Target, an SH3 domain-containing protein (possibly just one domain of it): MSTNFELRRQTDDLVYSFARADRPDGLLGFKRADRDLWIVFKGRLGWVAWDDENQVVAGRPWNVLPEDQPADCPPQGDWVSKKGNRSYVYELVHVNPSDP

Starting antibody Fv: VH: EVQLVESGPGLVQPSQSLSITCTVSGFSLDDFSIHWVRQSPGKGLEWLGVIYEDDETSYNAAFISRLSITKDNSKSQVFFKMNSLQPNDTAVYYCDRRSGLGDGVIYWGQGTLVTVSA VL: DVLMTQSPLSLPVSLGDQASISCRSSQTLTYRKGNTYLEWYLQKPGQSPKLLIYKVSERAYGVPDRFSGSGSGTDFTLKISRVEAEDLGVYYCFQSSYAQKTFGGGTKLEIK

Backbone model:
Amino acid sequence: MSTNFELRRQTDDLVYSFARADRPDGLLGFKRADRDLWIVFKGRLGWVAWDDENQVVAGRPWNVLPEDQPADCPPQGDWVSKKGNRSYVYELVHVNPSDP
Amino acid sequence: EVQLVESGPGLVQPSQSLSITCTVSGFSLDDFSIHWVRQSPGKGLEWLGVIYEDDETSYNAAFISRLSITKDNSKSQVFFKMNSLQPNDTAVYYCDRRSGLGDGVIYWGQGTLVTVSA
Amino acid sequence: DVLMTQSPLSLPVSLGDQASISCRSSQTLTYRKGNTYLEWYLQKPGQSPKLLIYKVSERAYGVPDRFSGSGSGTDFTLKISRVEAEDLGVYYCFQSSYAQKTFGGGTKLEIK
Repeated sequence: MSTNFELRRQTDDLVYSFARADRPDGLLGFKRADRDLWIVFKGRLGWVAWDDENQVVAGRPWNVLPEDQPADCPPQGDWVSKKGNRSYVYELVHVNPSDP
Repeated sequence: EVQLVESGPGLVQPSQSLSITCTVSGFSLDDFSIHWVRQSPGKGLEWLGVIYEDDETSYNAAFISRLSITKDNSKSQVFFKMNSLQPNDTAVYYCDRRSGLGDGVIYWGQGTLVTVSA
Repeated sequence: DVLMTQSPLSLPVSLGDQASISCRSSQTLTYRKGNTYLEWYLQKPGQSPKLLIYKVSERAYGVPDRFSGSGSGTDFTLKISRVEAEDLGVYYCFQSSYAQKTFGGGTKLEIK
């Protein structure tokens, strides 16, 4: 077991954990434990939270263009997601490997 | 006024499913999360899971394979379903309403006792 | 899971005493940014738990100022400056800083 990244919702105590997992398409991916929701580098889109079940982008880094993002890890900081008329802000945090 | 009331079966046979309904009033489920907690003599308080206002859920890992939390905003009801009950699942089950963690107000139901017969 | 260990398990007091209850987490609850979601509850017999403290040190609505919370990292403390009869019961800490949210085992505050 290891968690590589967390998305921490800024308005409440919701936390998602992501860990490295194999993707069928061969891309570097980090999967949420409870769903087919991923953090993955999606070509020209850059790093995204990707919903494999529905084939849609679920979230993106705030104000960091794809060309400014690291190729090997998702950018820390604010990530945004829209659900209908509501917007949610998360903080993506890289988990120290020595953390539990 | 804000109120939460748990309604459950009382007695459950081993290996059967448990369904509890949390009926809420005085607020909208579109605005608040509902957590589920149980309390037993052997284990004290245990957090079981949450449904957030946007229908996101999170579950205690020990229960994730057998627990489902859903809601119907039009009925002001949250539904707790847990499968494969055993005698050590005997507990008082609570729902509670949390606001965003900034206002320091949490409302609890009075709880419902669920007994799993031996 | 993050284990929350409370001490003592039982705390006998006389009315008017100061009381101090400890909660230790198996993993840090302190983050670089954002809140530390550590709460304290009081449960009296036959009642649901009631929130006393949230975010380590913030008193919940209607909670008297004789209750105070403090701590960081893995060590957290609830203090009651002068115990009154209505303060008797079982105190629980609760962390929700991780996806897995956990209660402590409880501390019973009781009369000597």

The site is a loop around Asp12, Asp13 and Leu14, plus neighboring strands bearing Arg8, Arg9, Arg32 and Lys83. Binder residues are prefixed H: (heavy) or L: (light), target residues have no prefix, and numbering is sequential along each chain. Every structure and binding verdict here is a computed prediction, not a measurement.

First up is L:Tyr31Phe + L:Arg32Ser + L:Asn35Pro, predicted to be looser than the starting design. L:Tyr31 hydrogen-bonds to Arg8 and lies against it, while the other two positions contribute little directly. The variant cannot be placed reliably, so the missing hydroxyl and a proline-stiffened loop are only suspects.

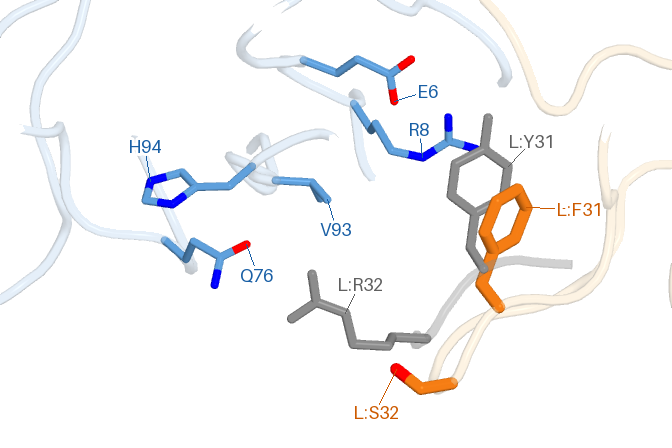
L:Tyr31Phe + L:Arg32Ser overlaid on the earlier pose near Glu6, Arg8 and Val93, with old side chains gray, new ones orange and target residues blue. Each close-up shows one of several predicted models, with close polar atoms joined by dashes; the discussion ignores those that don't recur across predictions.

The L:Tyr31His + L:Ser96Glu variant is predicted to bind less strongly than the start, and its pose is uncertain. L:Ser96 hydrogen-bonds to Asp13, so glutamate there would plausibly be repelled, though the lost tyrosine could also matter.

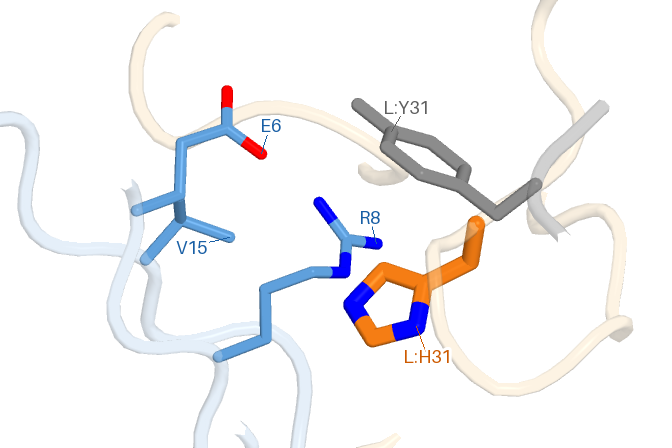
L:Tyr31His overlaid on the earlier pose, with Glu6, Arg8 and Val15.

The next step is L:Thr30Ser + L:Ser96Ala, and the predicted outcome is no real change. L:30 makes no lasting contact either way. Alanine gives up the hydrogen bond to Asp13 but still rests against it, suggesting that bond is dispensable. The start remains the current lead.

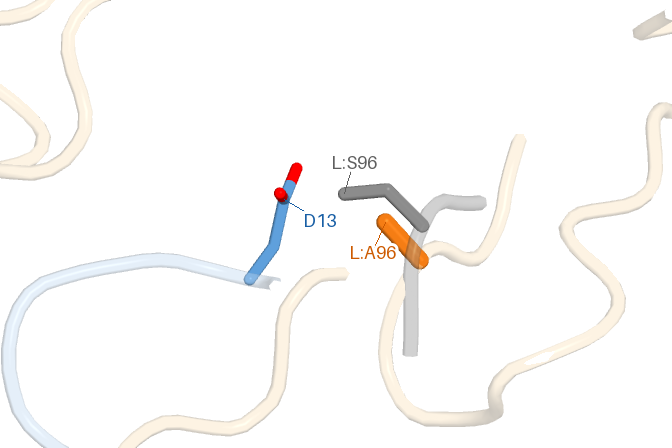
L:Ser96Ala beside Asp13.

L:Tyr31Met + L:Tyr37Trp + L:Lys101Arg is expected to make a poorer binder. Besides the Arg8 contact, this disturbs the hydrogen bonds from L:Tyr37 and L:Lys101 to the backbones of Asp12 and Asp13. Bulkier residues may crowd that loop, but no dependable pose emerges to confirm it.

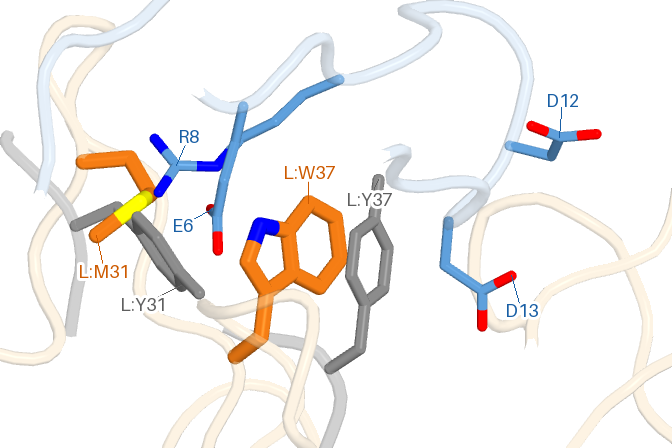
L:Tyr31Met + L:Tyr37Trp, with Glu6, Arg8, Asp12 and Asp13.

With H:Glu53His + L:Ala99Arg, predicted binding improves. H:Glu53 sits unfavorably near the acidic Asp12, whereas histidine hydrogen-bonds to Arg86 and Tyr88. Arginine keeps alanine's contact with Val15, hydrogen-bonds to its backbone and reaches Asp34 for a salt bridge. Both mutations plausibly improve the charge match, although L:Tyr37 loses its bond to Asp12. This becomes the current lead.

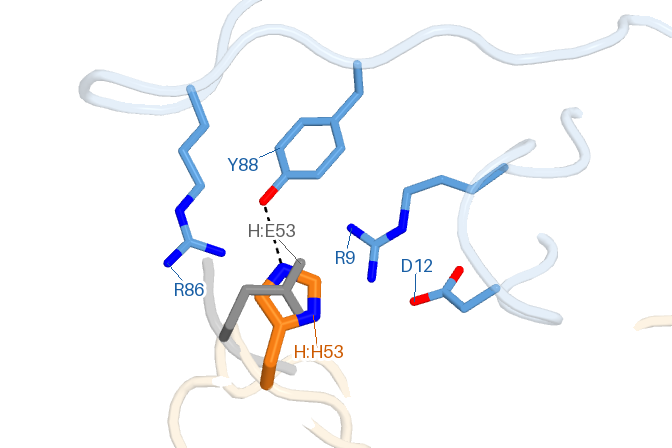
H:Glu53His among Arg9, Asp12, Arg86 and Tyr88.

Then comes H:Val105Ile + L:Tyr98Asp, indistinguishable from the current lead in modelled binding, and not kept. H:105 stays off the target, and L:Tyr98 only grazes Glu6, Arg8 and Val15, so there seems little to lose when aspartate drops those contacts.

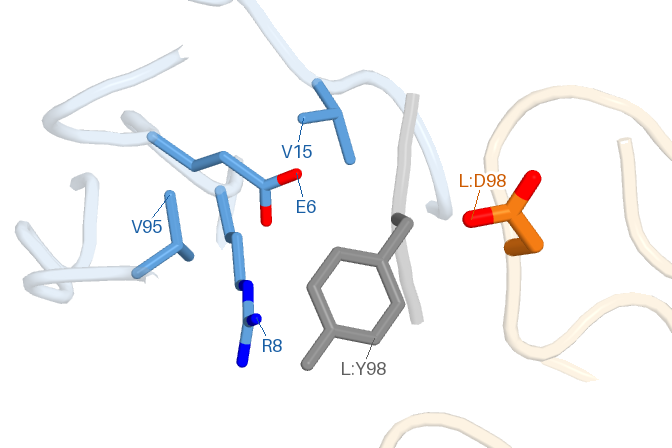
L:Tyr98Asp near Glu6, Arg8 and Val15.

The H:Asp54Ser + L:Arg99Lys variant is predicted to bind far less strongly, and no convincing pose is found. H:Asp54 forms salt bridges with Arg9 and Lys83, which neutral serine cannot replace. That looks the harsher mutation, since lysine at least preserves the charge facing Asp34.

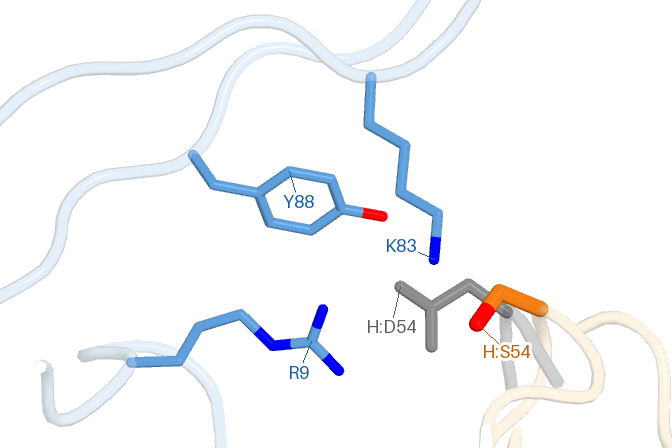
H:Asp54Ser overlaid on the earlier pose, with Arg9, Lys83 and Tyr88.

For H:Leu101Ile + L:Gly34Thr + L:Tyr98Asp, the computed outcome is an improvement. H:101 goes from brushing Thr11 to a backbone-to-backbone hydrogen bond with it. Threonine, where glycine had no stable contact, hydrogen-bonds to Arg8 and leans on Gln10, and the neighboring L:Lys33 gains a backbone bond to Glu91. L:Asp98 lands near the like-charged Glu6 and may just be a passenger. All three enter the current lead.

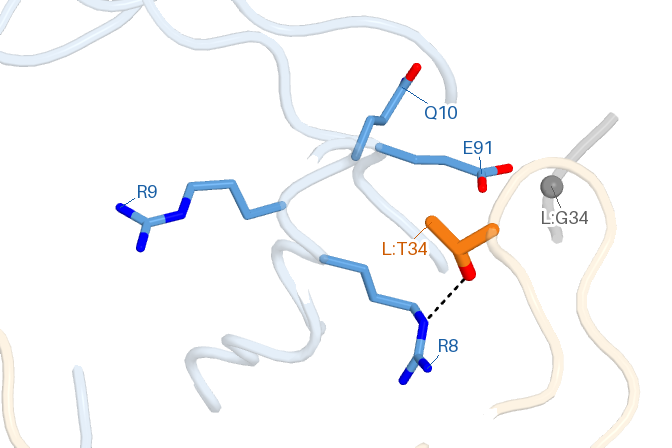
L:Gly34Thr with Arg8, Gln10 and Glu91.

L:Tyr37Arg + L:Arg99Lys is expected to be on par with the current lead, which stays. The Asp12 backbone bond is back in the lead, and arginine at L:37 preserves it. Lysine still touches Val15 but loses the Asp34 salt bridge. Either that bridge is expendable or the new positive charge by the acidic loop compensates.

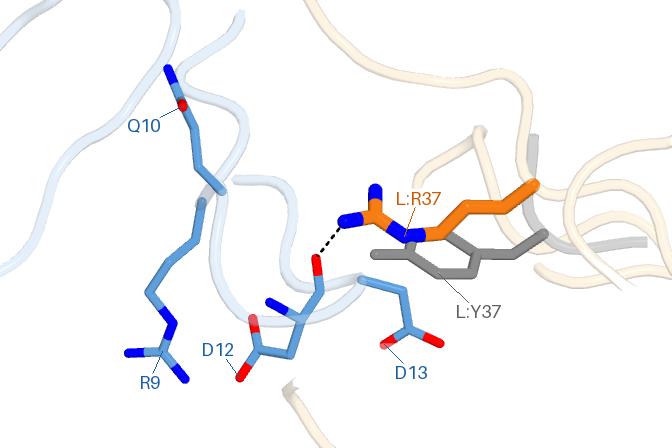
L:Tyr37Arg beside Gln10, Asp12 and Asp13.

After H:Asp54His + L:Thr28Ala, predicted binding deteriorates sharply and the pose becomes unreliable. L:Thr28 has no persistent contact, so the likelier cause is removing the carboxylate that pairs with Arg9 and Lys83.

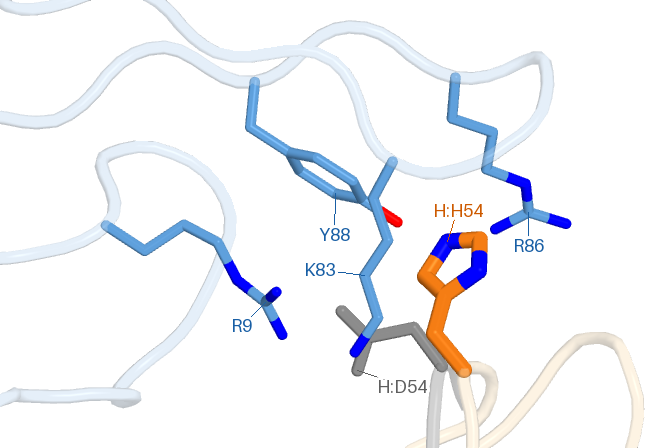
H:Asp54His overlaid on the earlier pose, with Arg9, Lys83 and Arg86.

Next is H:Ile101Asp + L:Thr34Glu + L:Arg99Val, modelled as much looser than the current lead. The Thr11 backbone bond goes, glutamate holds neither Arg8 nor Gln10, and valine touches Val15 but cannot pair with Asp34. L:Tyr37 also lets go of Asp12. With losses this widespread, no single mutation can be blamed.

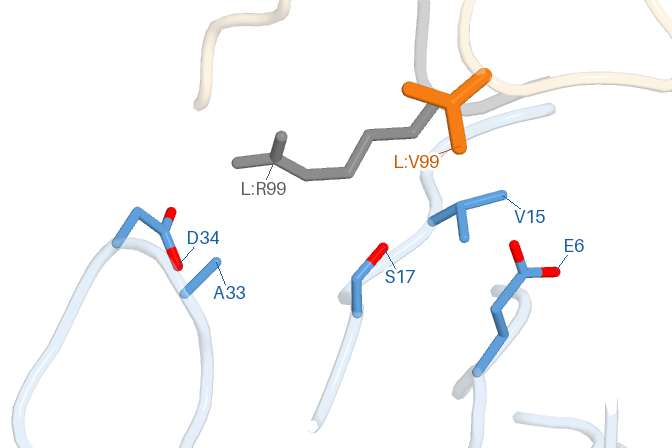
L:Arg99Val near Val15, Ser17 and Asp34.

The H:Ile101Leu + L:Tyr31Ser + L:Arg99Lys variant is expected to bind much more weakly, with no trustworthy pose. The replaced residues engage Thr11, Arg8, and Val15 and Asp34, respectively. Leucine and lysine have each appeared in well-placed designs, so suspicion falls on stripping away the ring that covers Arg8.

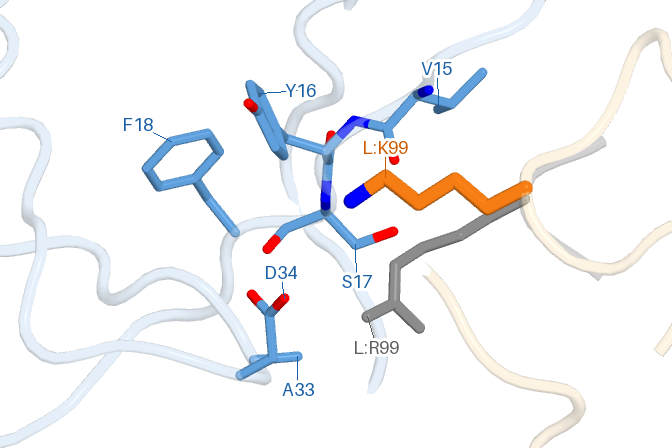
L:Arg99Lys overlaid on the earlier pose, with Val15, Tyr16 and Asp34.

The following step is H:Asp54Glu + L:Ser97Arg, and the modelled outcome is a decline. Glutamate retains the salt bridges to Arg9 and Lys83 but loses the packing and backbone bond with Lys83, so length may matter as well as charge. Arginine keeps serine's backbone bond to Arg8 while putting a positive charge beside it. Elsewhere, the heavy chain's backbone bonds to Thr11 and Asp12 disappear.

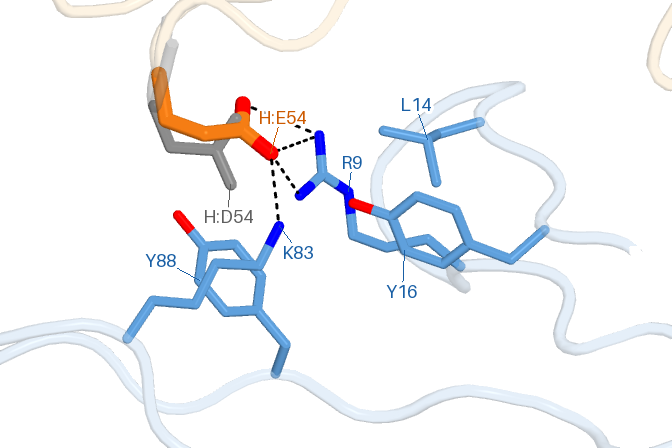
H:Asp54Glu with Arg9, Lys83 and Tyr88.

H:Tyr52Phe + L:Tyr31Gly + L:Tyr37Phe is predicted to be a poorer binder than the current lead. H:Phe52 still covers Asp12, Asp13 and Leu14 but cannot hydrogen-bond to Asp13. L:Phe37 loses Asp12, glycine hardly reaches Arg8, and the L:Thr34 bond to Arg8 goes too. Rings alone may not satisfy this polar loop, though the glycine confounds that reading.

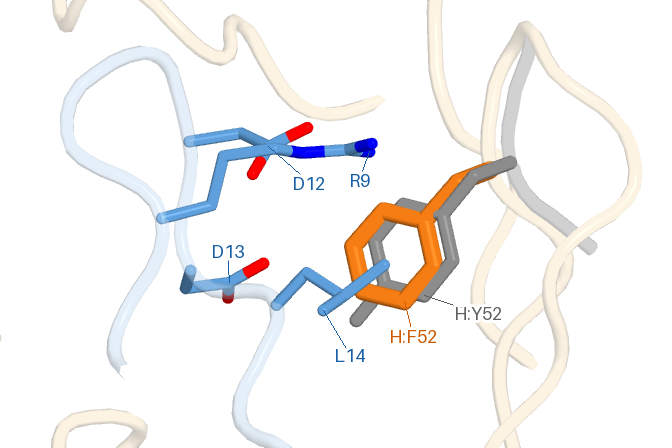
H:Tyr52Phe against Asp12, Asp13 and Leu14.

With H:Tyr52Met + H:Glu56Leu, predicted binding falls steeply, and the binder has no clear placement. H:Glu56 hydrogen-bonds to Tyr16 and forms salt bridges with Arg32, Arg35 and Lys83. Leucine can do none of that, and methionine lacks the ring and hydroxyl that hold Asp13, so both plausibly hurt.

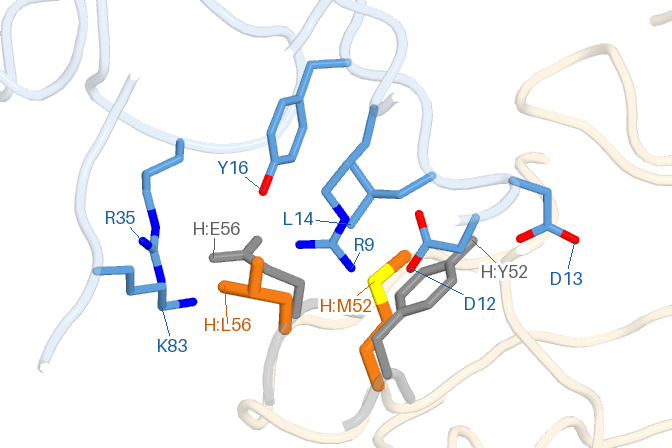
H:Tyr52Met + H:Glu56Leu overlaid on the earlier pose, with Asp13, Tyr16, Arg35 and Lys83.

Now take H:Asp103Ser + L:Ser96Ala, computed to be tighter than the current lead. Alanine again rests on Asp13 without a hydrogen bond, and H:103 has no sustained contact before or after. H:Tyr52 gains a bond to the Asp13 backbone and L:Thr34 settles against Arg8, but links to Asp12, Arg35 and Arg86 are lost. The contacts don't clearly explain the gain, though shedding a negative charge might help. Both mutations are kept.

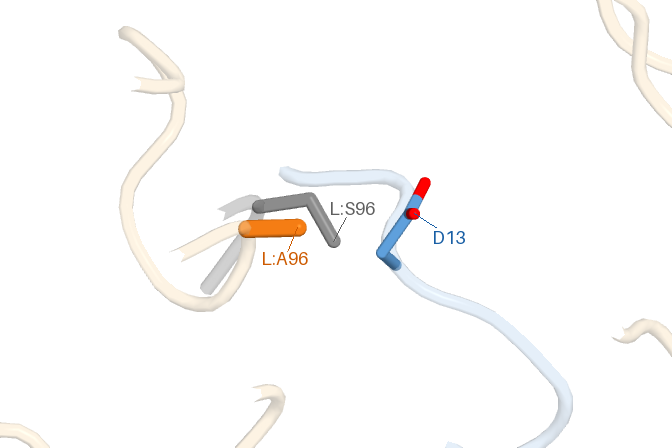
L:Ser96Ala next to Asp13.

That gives the best design overall: VH: EVQLVESGPGLVQPSQSLSITCTVSGFSLDDFSIHWVRQSPGKGLEWLGVIYHDDETSYNAAFISRLSITKDNSKSQVFFKMNSLQPNDTAVYYCDRRSGIGSGVIYWGQGTLVTVSA VL: DVLMTQSPLSLPVSLGDQASISCRSSQTLTYRKTNTYLEWYLQKPGQSPKLLIYKVSERAYGVPDRFSGSGSGTDFTLKISRVEAEDLGVYYCFQASDRQKTFGGGTKLEIK

It carries H:Glu53His + H:Leu101Ile + H:Asp103Ser + L:Gly34Thr + L:Ser96Ala + L:Tyr98Asp + L:Ala99Arg. It is predicted to bind far better than the start, with moderate confidence in the modelled interface.

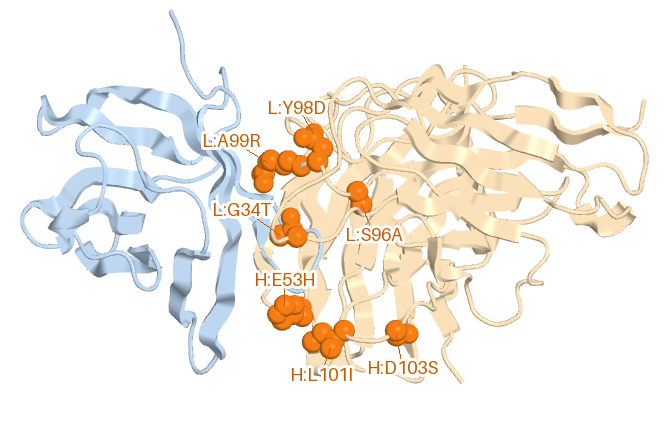
The final complex, target pale blue and binder pale orange, with side chains that differ from the start as orange spheres.

So what does this target want? The predictions favor acids facing its basic patch: aspartate at H:54 for Arg9 and Lys83, and glutamate at H:56 for Arg32, Lys83 and Tyr16. Around Asp12 and Asp13 they favor hydrogen-bond donors, namely tyrosine at H:52, tyrosine or perhaps arginine at L:37, and lysine at L:101, with a small neutral residue at L:96. Arg8 suits tyrosine at L:31, threonine at L:34 and serine at L:97. Histidine at H:53, isoleucine at H:101 and arginine at L:99 round out the preferred set.

The predictions argue against replacing H:Asp54 or L:Tyr31, swapping polar anchors for hydrophobic residues, and putting acids by the Asp12 and Asp13 loop or a positive charge at L:97. Every step changes several residues at once, so these single-position preferences remain inferences.